User: A phenylalanine on a strand marks the binding site of this target, an RmlC-like cupin from sordariomyceta.

Target: MHLTFLLTVPTFFLPCIASTANHYLTLTAVTSDASSHAVLECWRFLTPFSSYPTTGISLPLANTSNTTYVVLPPRSAEGLHKPPHPMLFVLLSGLAHVTFPFNDQELWIQGGTEGGLIVANDVEGIGHFTEYPSEEESVALQLPFRDGIVLDHEVVGKGACSRNIQKYESERPGSGGEKQEVLRALSSG

Starting two-helix minibinder: MPKISIEEARIILRRRRERIERQIEDFLARRGDDGPEDLERFLRNIVAQQYQTLAAILERLGEDS

In silico complex, binder last:
Amino acid sequence: MHLTFLLTVPTFFLPCIASTANHYLTLTAVTSDASSHAVLECWRFLTPFSSYPTTGISLPLANTSNTTYVVLPPRSAEGLHKPPHPMLFVLLSGLAHVTFPFNDQELWIQGGTEGGLIVANDVEGIGHFTEYPSEEESVALQLPFRDGIVLDHEVVGKGACSRNIQKYESERPGSGGEKQEVLRALSSG
Amino acid sequence: MPKISIEEARIILRRRRERIERQIEDFLARRGDDGPEDLERFLRNIVAQQYQTLAAILERLGEDS
């Protein structure tokens, strides 16, 4: 007789379940502080990523309205300005460097990378400065949050998230004599 | 929209001068195939940046009453 089996083995499910640790998105935000000054924060959105059908992960990030396609010339910049309402800013190519009138924080936005997406939310106060130091055109999308509603988040750091901190200054090459000579000719009076 | 003081405006303008000087240094330091059209565009953009900054300051400058 027998048998045995008692194989009570229901334990074969163990591995598939252990992998549900939550993953969260962080983005650098340009926002307004209590004095209405533009500052940087690193935001972690409270909605976690979830599985995307058969591979990858996703989260619903924003409902948006009017999208604007923007092209900035090489080595150009904007003076003091602010977003008219909260928005996502997505740099598709090129480079942006954001600086501030009342602090020494810096934000680097590299097109075509994970660091190319930020939140622009400094709708109070006088705004910020943006430089486009790339030798190529910088191309961006501006995607306003619908009704001005920014998704729920927590502040996990002062200043930019780590992927936006990289300094760009080390790219200065030696000077080209022709540009210096032209500038002198224009300035001599 | 919040007003700014004259002292705050001075801070903005000083920081702006430093950034403009850096932009000029970077333009001059770049090895380049820049032609006269690139130089003109750069200089016009310097002027536009400064005008935009001054306009923003003037819009908010004043004593609050």

How are the binder's mutations judged?

Model: Each round is compared with the incumbent, the best design so far, and only improvements carry forward. All structures and outcomes are predicted, with nothing measured.

User: Binder A29 grazes target P173, while R41 rests against target P73, near the like-charged R75. Does A29Q/R41L make the association less stable?

Model: Yes, the predicted association is far less stable. Neither new residue holds a steady contact, although binder D38 gains a salt bridge to target R75. The contacts don't explain so large a loss.

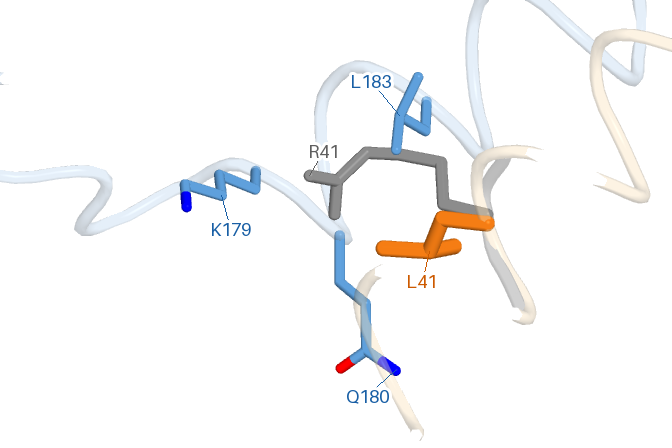
R41L near target K179, Q180 and L183 (blue), with the old binder overlaid on the new pose, the old side chain gray and the new orange. The close-ups each come from a single predicted structure, whose polar contacts are dashed; the discussion ignores those that don't recur across predictions.

User: Binder R15 hydrogen-bonds to the backbone of target P101 and N103 and salt-bridges D104. In which direction does R15K push binding?

Model: Nowhere; predicted binding stays put. Lysine keeps the N103 bond and D104 bridge, suggesting that either positive side chain suits this loop.

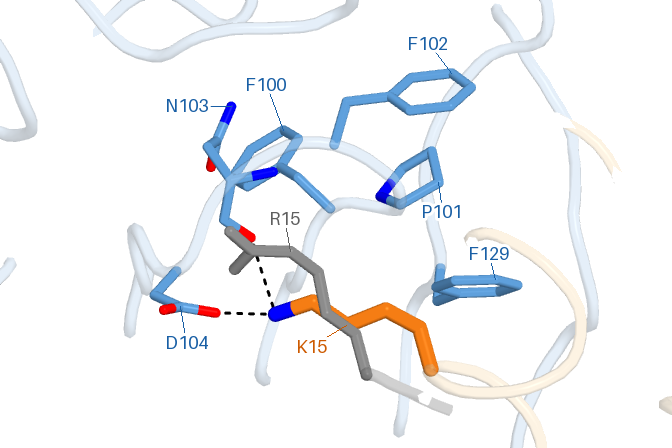
R15K beside target P101, N103 and D104.

User: Binder F27 brushes target R75 and K179, and binder L28 lies against target K179 and L183. Could F27N/L28Y boost affinity?

Model: No, it is predicted to reduce binding. N27 hydrogen-bonds to target R75, but Y28 finds no steady partner, so lost packing may outweigh the new bond.

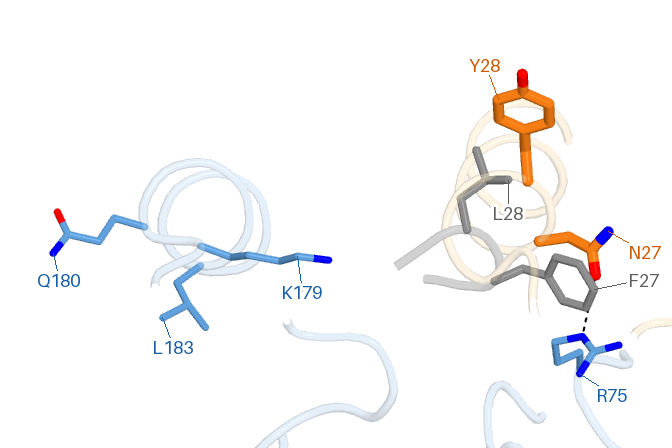
F27N/L28Y with target R75, K179 and L183.

User: Binder P2 touches target S36, and R15 pairs with target D104. What's the outcome of P2T/R15Q?

Model: A predicted reduction. T2 hardly reaches S36, and Q15 keeps target P101 but loses N103 and D104. Since lysine is tolerated, the missing charge is a plausible cause, though P2T may contribute.

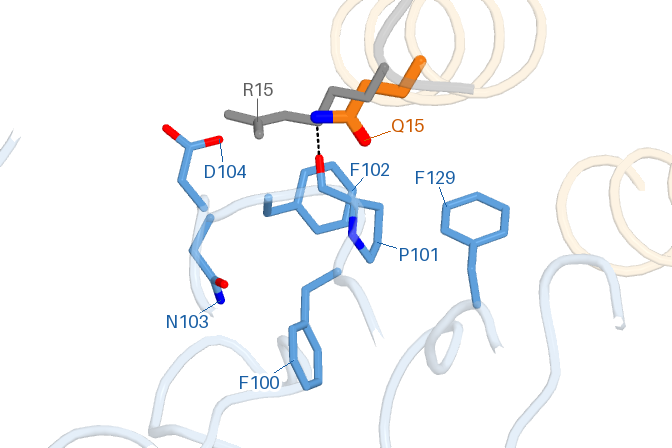
R15Q beside target P101, N103 and D104.

User: Binder R41 touches target P73, while T53, on helix 2, bonds to the backbone of target L80 and contacts F129. Does R41S/T53R destabilize the association?

Model: Yes, severely in the prediction, which yields no reliable pose. Arginine may be too bulky for the threonine's place, but the two mutations can't be separated.

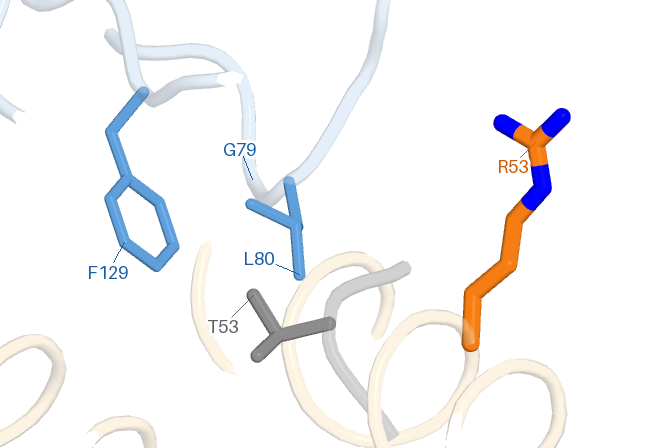
T53R overlaid on the earlier pose, with target G79, L80 and F129.

User: Binder Q52 and R60 bond to the backbones of target G79 and G125, respectively. Which way does Q52D/R60S push binding?

Model: Sharply downward in the model, with the binder's placement left uncertain. The shorter side chains may fall short of those backbone partners.

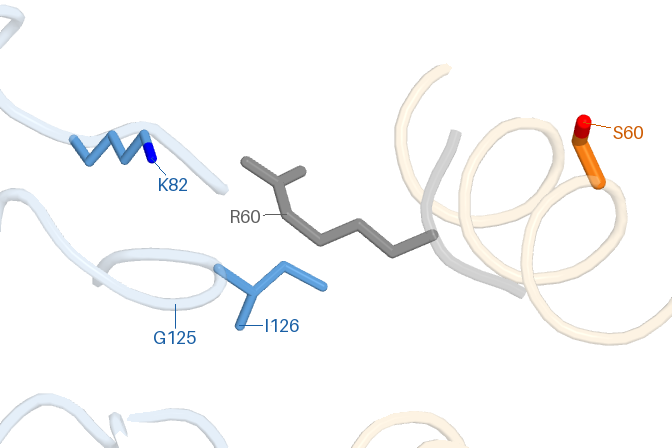
R60S overlaid on the earlier pose, with target K82, G125 and I126.

User: Binder P2 meets target S36, and R60 lies against target G125 and I126, close to the positive K82. Could P2V/R60H boost affinity?

Model: Yes, predicted binding improves, making this the incumbent. V2 keeps S36, and H60 keeps I126 without the charge clash. Binder E8 also gains a hydrogen bond to target H37, and binder I12 reaches target L80. Reduced repulsion may help, though neither mutation is tested alone.

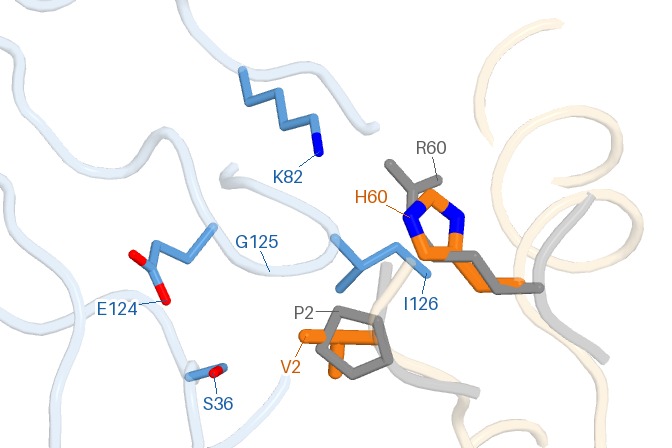
P2V/R60H with target S36, K82, G125 and I126.

User: Binder E8 contacts target H37 and F102, while R30 salt-bridges target E135 beside R75. What's the outcome of E8A/R30Y?

Model: A large predicted reduction. Both replacements keep their packing, but the H37 hydrogen bond and E135 bridge vanish. One or both polar links probably matter.

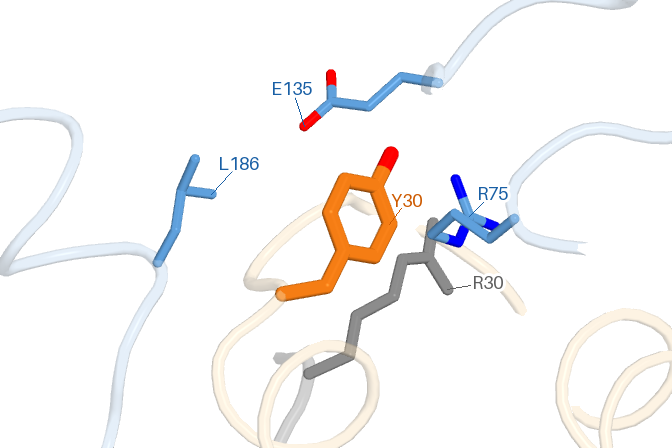
R30Y with target R75 and E135.

User: Binder E8 and Q23 hydrogen-bond to target H37 and E131, respectively. Does E8T/Q23R make the association less stable?

Model: Yes, modelled stability falls. T8 loses H37, R23 bonds to target R75's backbone instead of E131, and binder R15 lets go of target P101. Any of these could contribute.

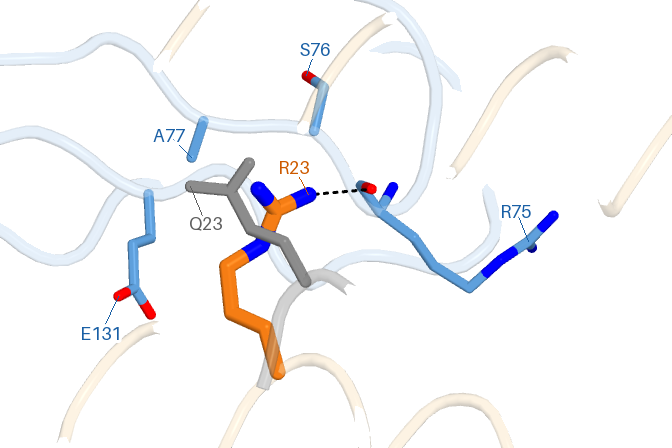
Q23R with target R75, S76, A77 and E131.

User: Binder D38, on helix 2, only skims target R75. In which direction does D38E push binding?

Model: Neither way, by prediction. The longer acid still hardly reaches R75, which probably explains the indifference.

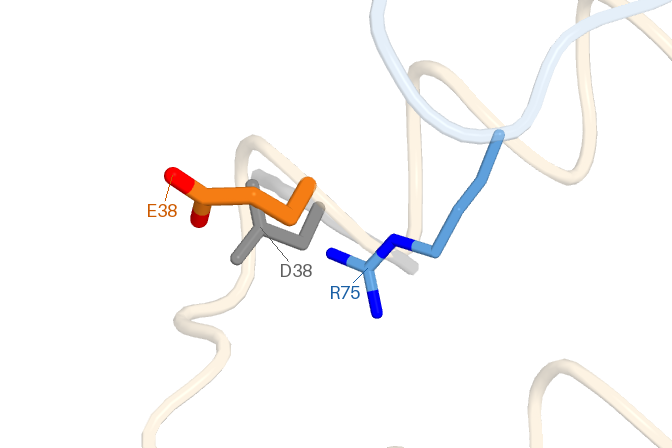
D38E near target R75.

User: Binder Q23 bonds to target E131. Could Q23M boost affinity?

Model: No, binding is expected to stay level. Methionine nestles against target A77 and E131, and binder F27 settles against target R75, perhaps offsetting the lost hydrogen bond.

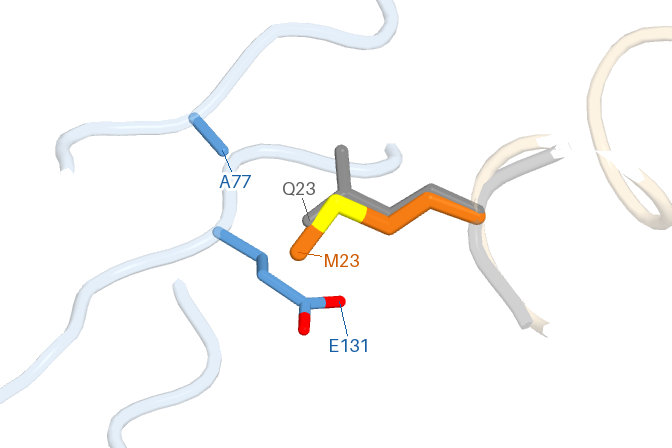
Q23M with target A77 and E131.

User: Binder R19, on helix 1, hydrogen-bonds to target H97 and salt-bridges E131. What's the outcome of R19I?

Model: A predicted improvement, and a new incumbent. I19 presses against target F129, while binder R22 takes over the E131 bridge. The likely benefit is nonpolar contact with the aromatic ring while the acid keeps a partner.

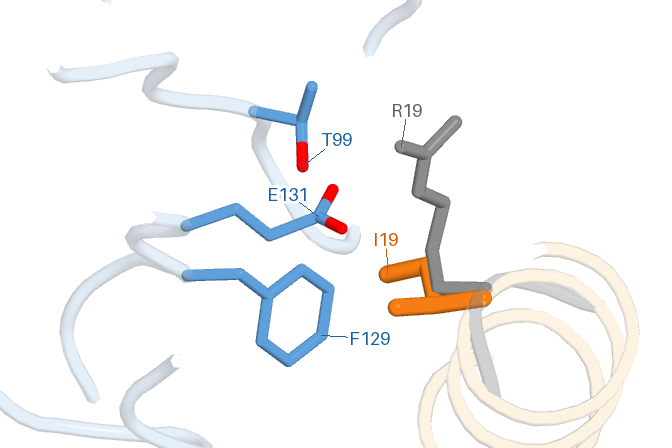
R19I with target T99, F129 and E131, the old binder overlaid on the new pose.

User: Binder I12 contacts target L80, F102 and I126, and binder R16 leans on target F129. Does I12A/R16Q destabilize the association?

Model: No, the computed association is more stable, and this becomes the incumbent. A12 only grazes its neighbors, and Q16 keeps F129. Binder H60 gains a backbone bond to target G125, while binder A56 loses target L80 and I126. Smaller side chains may let the helices resettle, but the contacts don't clearly explain the gain.

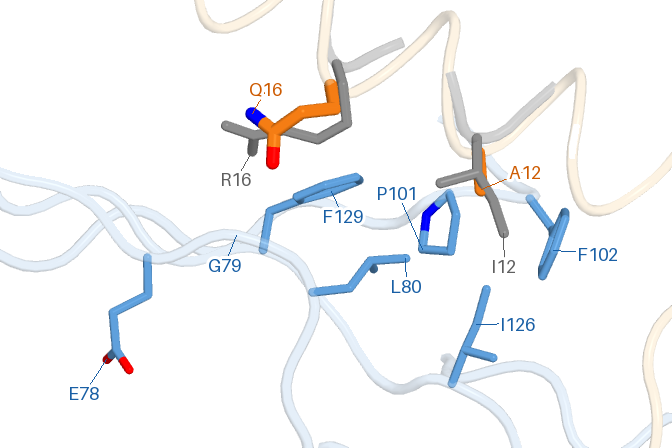
I12A/R16Q with target L80, F102, I126 and F129.

User: Binder R15 now bonds to the backbone of target F100 and N103, touches P101 and F129, and bridges D104. Binder S65 has no steady contact. Which way does R15K/S65N push binding?

Model: Predicted binding stays put. Lysine reproduces those contacts and the terminal N65 remains free, so the interface seems little changed.

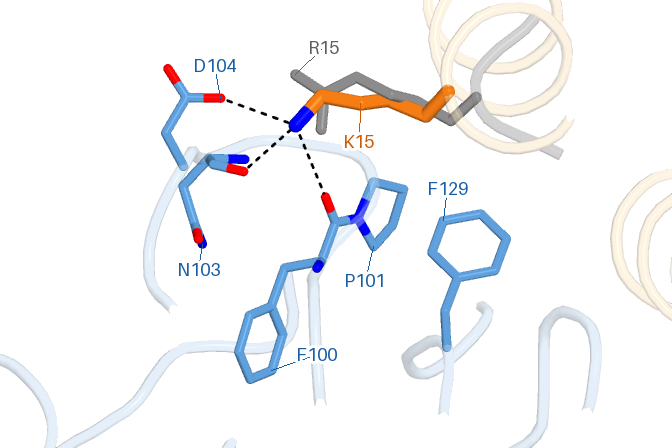
R15K with target F100, N103 and D104.

User: Binder R15 holds that same loop, while Y51 on helix 2 has no steady target partner. Could R15K/Y51D boost affinity?

Model: No, modelled binding stays level. K15 again preserves the loop contacts, and D51 apparently lies outside the interface.

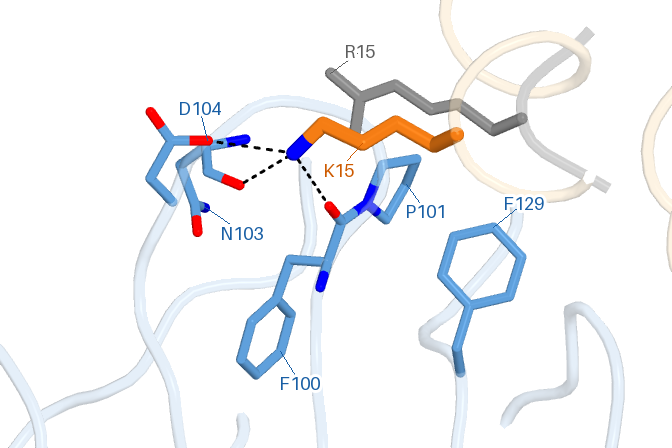
R15K with target P101, D104 and F129.

User: Binder I4, in the opening loop, rests on target I126. What's the outcome of I4V?

Model: No meaningful predicted shift. Valine still reaches I126, so the extra carbon seems dispensable.

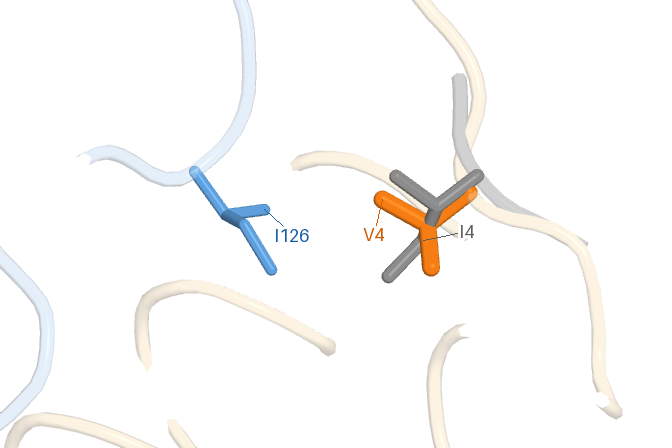
I4V beside target I126.

User: Which design comes out best?

Model: The incumbent carrying P2V/I12A/R16Q/R19I/R60H, predicted to bind far better than the start, with a confidently modelled interface.

Its sequence: MVKISIEEARIALRRQREIIERQIEDFLARRGDDGPEDLERFLRNIVAQQYQTLAAILEHLGEDS

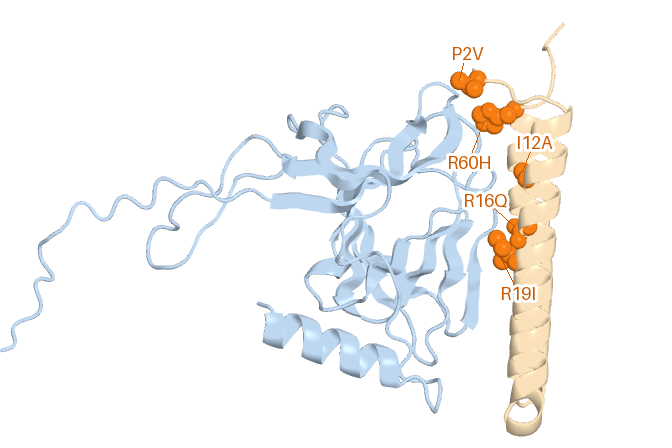
The final complex, with the target pale blue, the binder pale orange and side chains that differ from the start as orange spheres.

User: What does this target want from a binder?

Model: On helix 1, the predictions favor a nonpolar residue at 19 against target F129, with binder R22 pairing with target E131, and arginine or lysine at 15 for target D104. They favor alanine at 12 with glutamine at 16, tested only together. Paired mutations also suggest keeping binder E8 for target H37 and binder R30 for target E135.

On helix 2, the favored design retains the polar N45, Q49, Q52 and T53 along target S76 to L80, with histidine at 60 by target G125 and I126. Branched nonpolar residues at binder positions 2 and 4 meet target S36 and I126.

The predictions caution against removing the charge at binder position 8, 15 or 30, replacing R41, putting arginine at 53, or shortening 52 and 60 together, though each warning rests on double mutations.